Designing a nanobody against an EthD domain

Where a helix runs alongside a strand, a binder faces a mixed chemical problem: backbone groups need hydrogen bonds, nonpolar side chains need cover, and charges need partners to make up for the water they lose. The target here, an EthD domain-containing protein from Alphaproteobacteria, presented such a surface. All structures and binding effects described were computed, and none was measured.

The target sequence was: MAHATLIVTCSGGTYFDRDHYVDVHLPLALACWQRHGLESASAYFPRDADATDVSVGIYRFRDEDALHAALASAETEAVMADVPRFTDATVSRIVGTPL

The starting nanobody was: QVQLQESGGGLVQAGGSLTLSCAVSGLPDFIQVVGWFRQAPGKEREFVAAINTNGGSTYYTDSVKGRFTISRDNAKNTVFLQMNSLKPEDTAVYYCAADLVYRGGRVDREKYYIYWGQGTQVTVSS

Predicted structure:
């Protein structure tokens, strides 16, 4: 069974609270989606201030069916409702498969 | 909490036009694609059209190209399906659907859509 990764990029905006993202948002996502096969959640921030992206979230799921079930779940609304508490950036979501 | 509500269905003569609307409520900023599907009596539900919320790229099934136009009003979080030159074969229940993931042109698989409206009936008489 191939793992599936939800890749969430935030770009632009006027604020991004990195501490909230790491200390509140990622734990919230784990709490909400662990029952739906979320295995890990991590964040990356650009080292250089030149990047158009201000953050990248990496959410690794057991497989793509699990990722779809998580996104379709009632818990997803809580995860998404937390986003304005740390950023007003544009959010983009793609699914990746590891090699 | 995310809700999709279709409107604009009805009875129309062949050759006529209808505009369907899909109002997105709840957390509309999450939505990456909105699509329309339809189900005729005794048939499987089929893809009609979709629009990506970023960039506005549109996709259509072959049988509606040139007759149907999908568009979006960002201020009202509403997606429209303009249906022109309607044929009896277009008779169906039309469903609005939405998804949180960008999939490029692979928007025609209903299993990718996590939010669904209740459907609106379109009947095209000869």
């Amino acid at each position: 069974m191939a793992h599936a990764t939800l890749i969430v990029t935030c770009s632009g905006g006027t604020y991004f609270d990195r501490d909230h993202y790491v200390d509140v948002h990622l734990p919230l996502a784990l709490a909400c989606w662990q029952r739906h096969g979320l295995e890990s959640a991590s964040a990356y921030f650009p080292r250089d201030a030149d990047a158009t992206d201000v953050s990248v979230g990496i959410y690794r799921f057991r497989d793509e069916d699990a990722l779809h079930a998580a996104l379709a779940s009632a818990e997803t609304e809580a995860v998404m409702a937390d986003v304005p508490r740390f950023t007003d950036a544009t959010v983009s979501r793609i699914v990746g498969t590891p090699l | 909490q995310v809700q999709l509500q279709e409107s604009g269905g009805g009875l129309v003569q062949a050759g006529g036009s209808l505009t369907l609307s899909c109002a997105v409520s709840g957390l509309p900023d999450f939505i990456q694609v909105v699509g329309w599907f339809r189900q005729a009596p005794g048939k499987e539900r089929e893809f009609v059209a979709a629009i990506n919320t970023n960039g506005g790229s549109t996709y259509y099934t072959d049988s509606v190209k040139g007759r149907f136009t999908i568009s979006r009003d960002n201020a009202k979080n509403t997606v429209f399906l303009q249906m022109n030159s309607l044929k009896p074969e277009d008779t169906a229940v039309y469903y609005c659907a939405a998804d949180l993931v960008y999939r490029g042109g692979r928007v025609d698989r209903e299993k990718y859509y996590i939010y669904w409206g209740q459907g609106t009936q379109v009947t095209v008489s000869s």

Numbering is sequential along each chain, with no antibody scheme. Each round edited the best design so far, called the parent, in its binding loops, CDR1, CDR2 and CDR3.

Round one tried F30D+Q32T+Y115N, and the predicted verdict was a loss. The edits removed aromatic rings from CDR1 and CDR3 and shortened a glutamine. Neither the start nor the variant could be placed reliably on the target, so contacts offered no explanation.

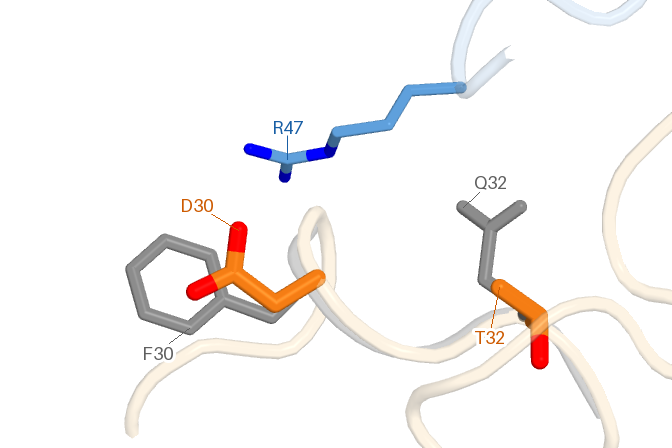
F30D+Q32T near target Arg47, with the old binder laid onto the new pose, old side chains gray, new ones orange and target residues blue. Only one of the repeated predictions is pictured each time, with dashes for its possible hydrogen bonds; the discussion ignores those that don't recur across predictions.

For Q32E+R103Y+I114L in round two, the call was that predicted binding went down. CDR1 gained an acid, while CDR3 lost a positive charge and changed the branching of a nonpolar side chain. The binding geometry remained uncertain.

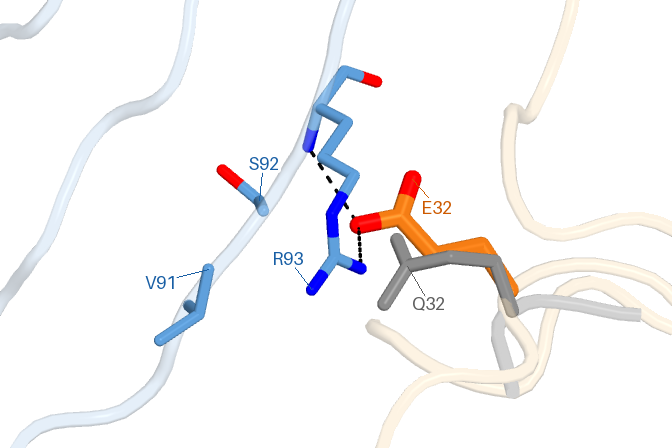
Q32E with target Val91, Ser92 and Arg93.

Introduced in round three, I31V+Y102D+I114P was a predicted setback. Proline restricts a backbone and may have altered CDR3, but there was still no trustworthy complex in which to check that idea.

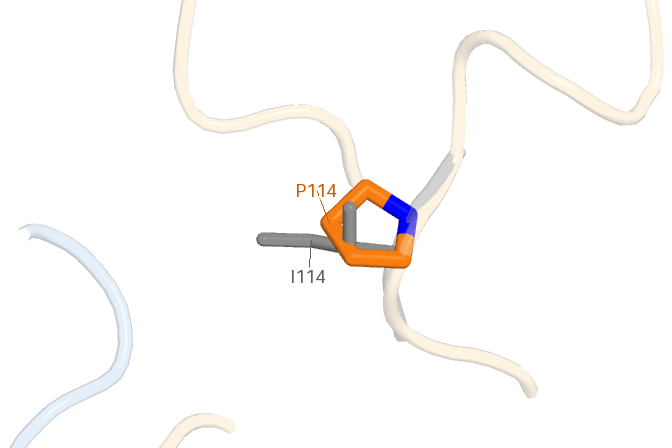
I114P, with the old binder laid onto the new pose and no target residue near enough to draw.

Round four tested V101W+R103H, and the computed verdict was a loss. A bulky ring and a mostly neutral histidine in CDR3 left the pose unresolved, and the start remained the parent.

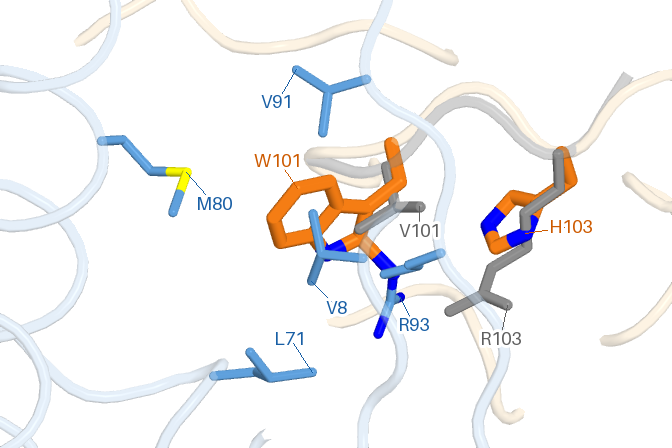
V101W+R103H with target Leu71, Met80 and Arg93, the old binder laid onto the new pose.

The call on F30W+N54I+Y102N in round five was that predicted binding went up, and a credible pose emerged. In CDR1, Trp30 rested against Glu77 and Met80 of a target helix and made a backbone hydrogen bond to target Arg93. In CDR3, Asn102 paired backbone to backbone with that same strand residue, while Ile54 in CDR2 grazed target Thr90, Val91 and Ser92. Tryptophan's larger ring plausibly covered the helix better than phenylalanine could, though no edit was tested alone. All three were carried forward.

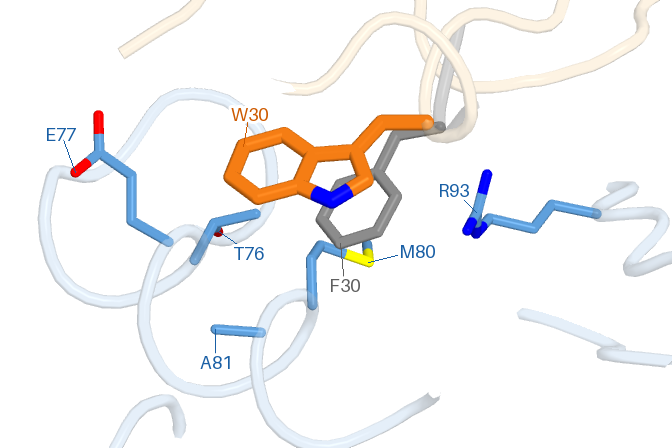
F30W with target Glu77, Met80 and Arg93.

Made in round six, W30F+Q32E+I54N was a large predicted setback, and the pose became uncertain again. Besides undoing two recent edits, it put a charge on binder Gln32, which had hydrogen-bonded to the backbone of target Val91 and Arg93. Glutamine can donate hydrogen bonds to backbone carbonyls and charged glutamate cannot, which may have compounded the loss of the tryptophan.

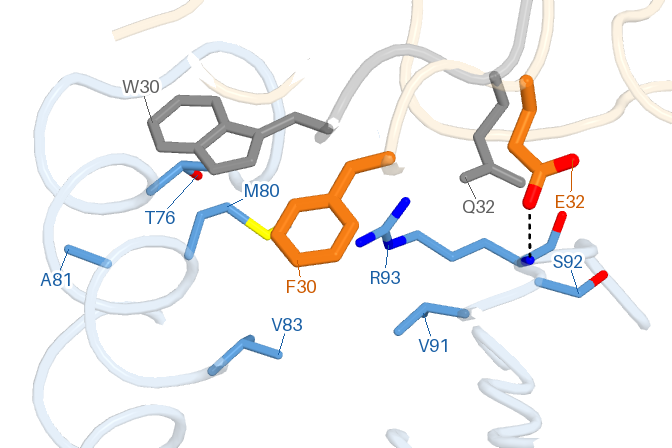
W30F+Q32E with target Met80, Val91, Ser92 and Arg93.

Round seven tried S57R+D108T+R109E, and the predicted verdict was a gain. None of these positions held a lasting contact with the target before or after. Elsewhere, binder Val101 came to lie against target Arg93, so an indirect adjustment of CDR3 was possible, but the cause was unclear. This variant became the parent.

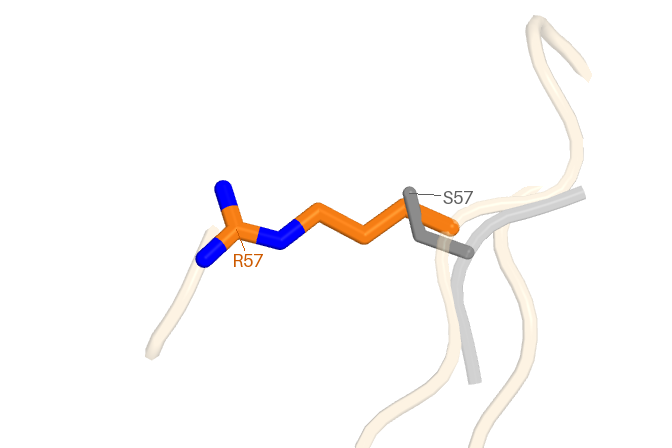
S57R, with no target residue near enough to draw.

For L100V+R103F in round eight, the call was that predicted binding fell sharply. Binder Leu100 had leaned on target Leu71, and binder Arg103 had formed a salt bridge with target Glu64. Valine has less reach and phenylalanine no charge, so either edit could have explained why the variant lacked a reliable pose.

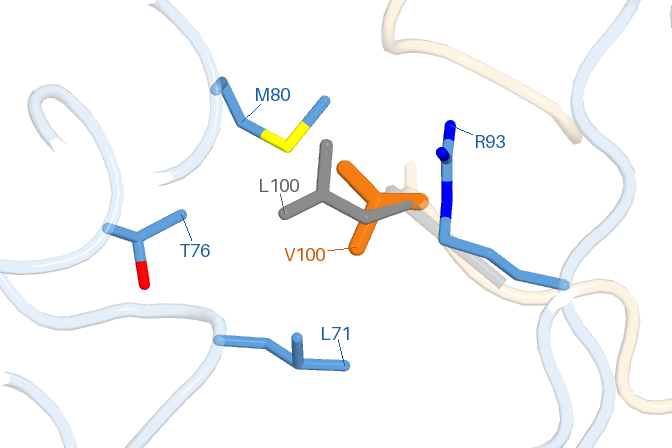
L100V with target Leu71, Thr76, Met80 and Arg93.

Introduced in round nine, W30I+L100S was a large predicted setback, leaving no dependable placement. It shrank the side chain covering target Glu77 and Met80 and put a small polar one where leucine had met target Leu71. Too little nonpolar surface probably remained.

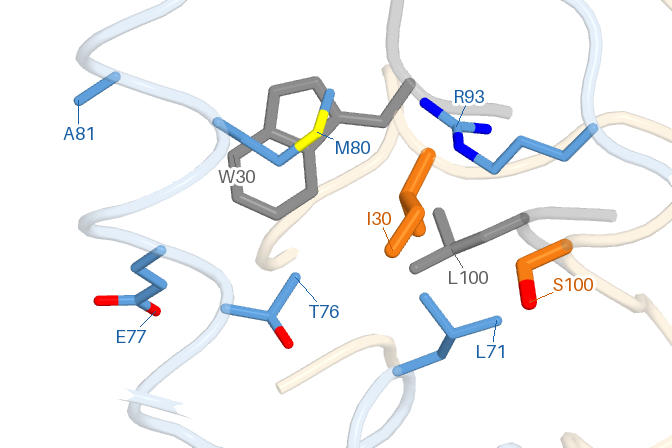
W30I+L100S with target Leu71, Glu77 and Met80.

Round ten tested Q32S+V101D+K111L, and the computed verdict was a heavy loss, with the pose in doubt. Binder Val101 had lain against target Arg93 and Ile94, where an aspartate might have been costly to bury. Serine was perhaps too short to keep the hydrogen bonds of binder Gln32. Binder Lys111 had only brushed target His68.

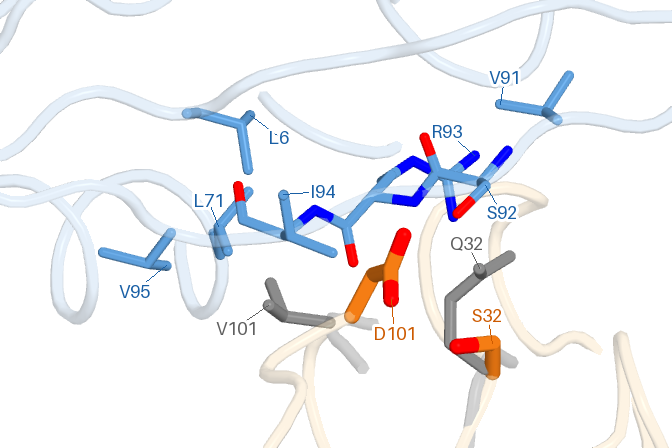
V101D+Q32S with target Val91, Arg93 and Ile94, the variant laid onto the parent's pose.

The call on Q32E+R103W in round eleven was that predicted binding dropped steeply. The edits removed a hydrogen-bond donor facing the target strand and the positive charge paired with target Glu64. Tryptophan's bulk apparently did not compensate, and no convincing complex formed.

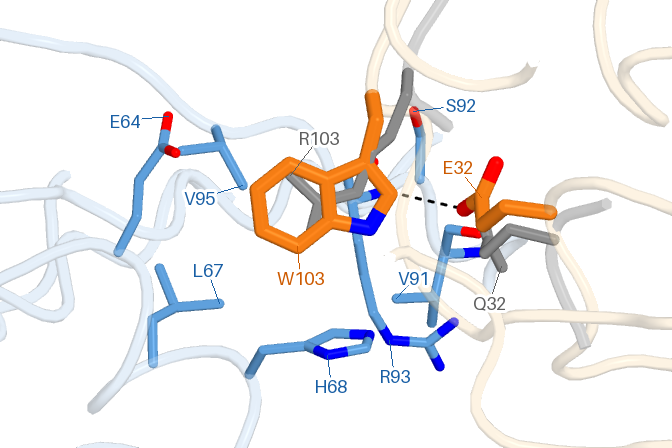
Q32E+R103W with target Glu64, His68, Val91 and Arg93.

Made in round twelve, I54F+R103H was a predicted setback. Binder Phe54 kept isoleucine's contact with target Thr90 and added target Ser92. Binder His103, however, gave up the salt bridge to target Glu64 and merely skimmed target Val95. The lost charge pair seemed to outweigh the added packing.

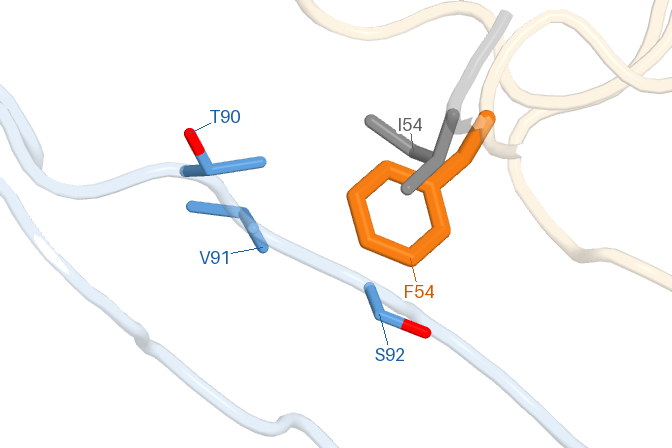
I54F with target Thr90, Val91 and Ser92.

Round thirteen tried D29N+N102D, and the predicted verdict was a large gain. Binder Asp102 kept the backbone pairing with target Arg93 and extended it to target Val95. Binder Asn29 lightly touched target Arg93, whereas the aspartate before it had no stable partner. The surroundings changed too: binder Val101 reached target Leu6 and Leu71, binder Lys111 formed a salt bridge with target Asp65, and binder Ile54 lost its packing against target Thr90.

Because the bonds at position 102 ran through the backbone, aspartate may have helped by shaping the loop, although its share could not be separated from that of D29N. Both edits entered the parent.

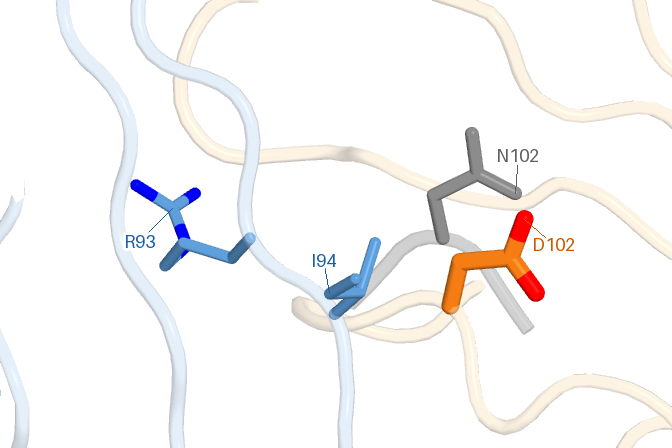
N102D with target Arg93 and Ile94.

For I31V+V101S+Y112R in round fourteen, the call was that predicted binding fell sharply, and the pose became unreliable. Binder Val101 had nestled among target Leu6, Leu71, Arg93, Ile94 and Val95, a largely nonpolar setting that probably suited serine poorly. Binder Tyr112 had lain against target Glu64 and His68 and hydrogen-bonded to target Asp65, a fit that arginine might not reproduce despite its complementary charge. Binder Ile31 had made no persistent contact.

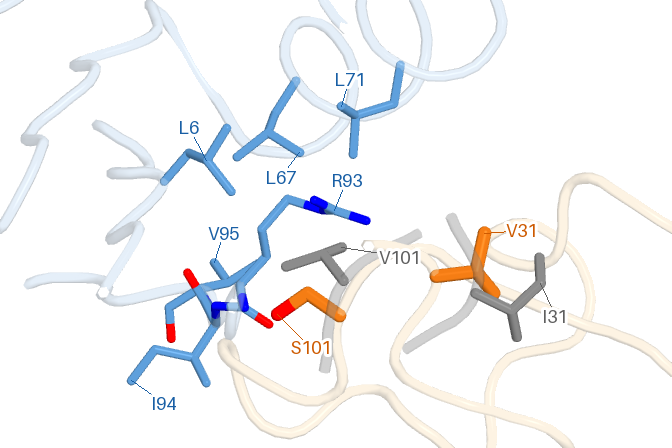
V101S+I31V with target Leu6, Leu71 and Val95, the variant laid onto the parent's pose.

Introduced in round fifteen, L100I+D102G+R103S was a large predicted setback, with no settled pose. Isoleucine changed the shape facing target Leu71, and serine removed a charge facing target Glu64. Glycine could in principle keep the backbone pairing, but may have left the loop too flexible.

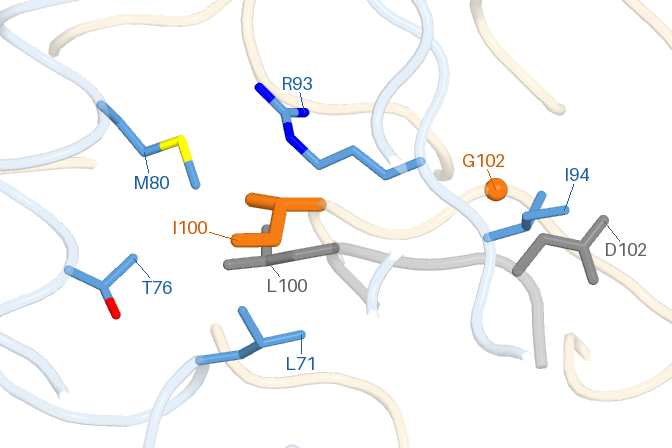
L100I+D102G with target Leu71, Arg93 and Ile94.

Round sixteen tested D102Y+R103Y, and the computed verdict was a heavy loss. Adjacent rings replaced the residues that had paired with the target strand and bridged to target Glu64. Crowding and lost charge were both plausible causes, but the variant's placement was too uncertain to tell.

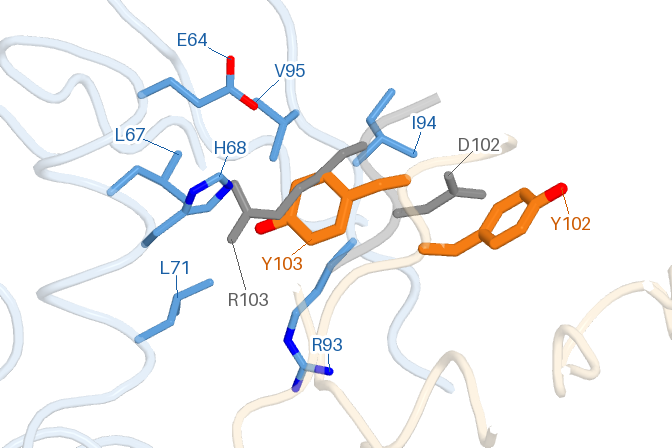
R103Y+D102Y with target Glu64, Arg93 and Val95.

The call on I31Q+Y112E in round seventeen was that predicted binding went far down, leaving the geometry unresolved. Binder Ile31 had no regular target partner, so suspicion fell on Y112E, which traded a ring and its hydroxyl for a negative charge beside the acidic target residues Glu64 and Asp65.

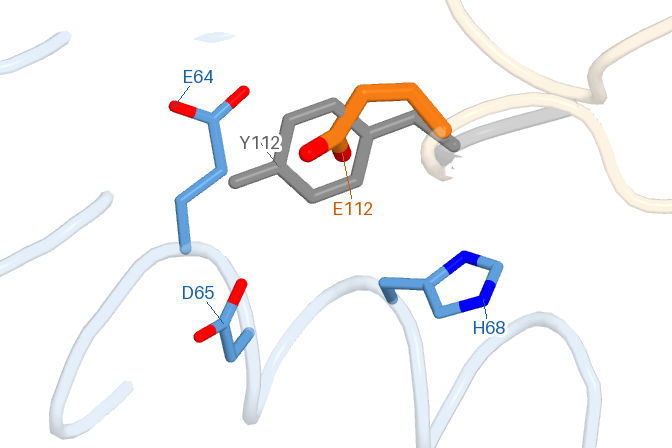
Y112E with target Glu64, Asp65 and His68, the variant laid onto the parent's pose.

Made in round eighteen, N29D+R106Q+K111L was a large predicted setback. Binder Gln106 only grazed target Glu64, where arginine had formed a salt bridge. Binder Leu111 kept a backbone hydrogen bond to target His68 but lost the bridge to target Asp65, while position 29 still brushed target Arg93. Elsewhere, binder Val101 lost target Leu6, Asp102 its bond to target Val95, and Tyr112 its packing against target Glu64. The charge pairs may therefore have helped seat the whole loop.

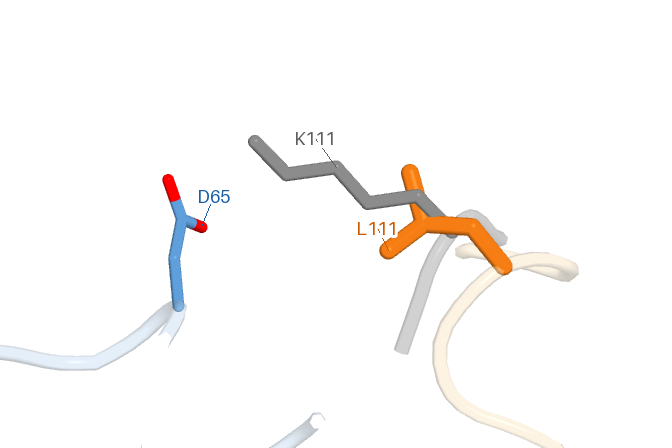
K111L with target Asp65.

Round nineteen tried V101I+R103L+R106E, and the predicted verdict was a heavy loss. Both arginine bridges to target Glu64 vanished: binder Leu103 found no lasting contact, and binder Glu106 put a like charge near that acid. Binder Ile101 retained only target Arg93 among valine's partners, perhaps because of its size or a displaced loop. Binder Gln1 gained a backbone hydrogen bond to target Glu77, but the binder also lost the Trp30 packing there, the Asp102 bond to target Val95 and the Lys111 bridge to target Asp65.

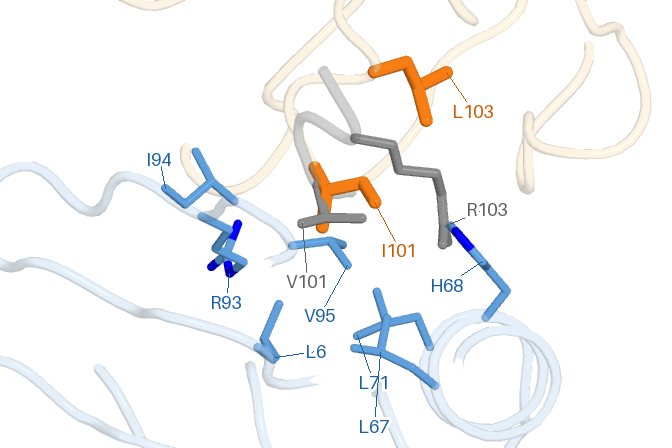
V101I+R103L with target Leu6, Leu71, Arg93 and Val95.

The best design was thus the one from round thirteen, carrying D29N+F30W+N54I+S57R+Y102D+D108T+R109E. It was predicted to bind far better than the start, with a confidently modelled interface.

Its sequence was: QVQLQESGGGLVQAGGSLTLSCAVSGLPNWIQVVGWFRQAPGKEREFVAAINTIGGRTYYTDSVKGRFTISRDNAKNTVFLQMNSLKPEDTAVYYCAADLVDRGGRVTEEKYYIYWGQGTQVTVSS

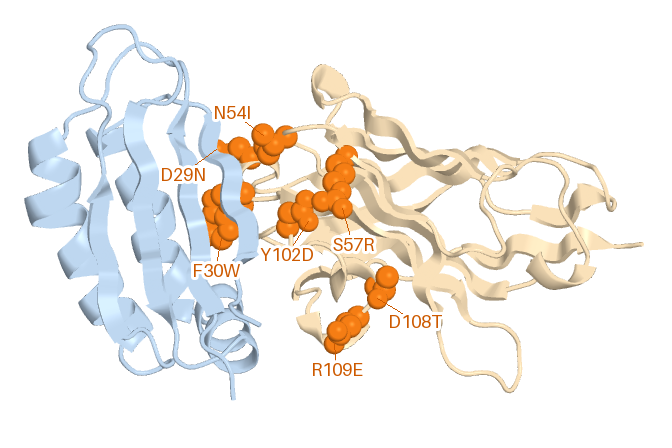
The whole final complex, with the target pale blue, the binder pale orange and side chains that differ from the start as orange spheres.

The predictions favored a binder that joined backbone recognition, nonpolar packing and complementary charge. Along the target strand from Val91 to Val95, that meant an amide at binder Gln32 and a backbone positioned for pairing at binder Asp102. For packing, it meant a broad ring at binder Trp30 over target Glu77 and Met80, and aliphatic binder residues Leu100, Val101 and Ile114 around target Leu71. At the acidic helix, it meant binder Arg103 and Arg106 facing target Glu64 and binder Lys111 facing target Asp65, with the ring and hydroxyl of binder Tyr112 alongside.

The predictions disfavored designs that removed those positive charges, placed acids at binder positions 32, 106 or 112, shrank the tryptophan, or made positions 100 and 101 polar. Since the edits always came in groups, each preference for a single position remained an inference.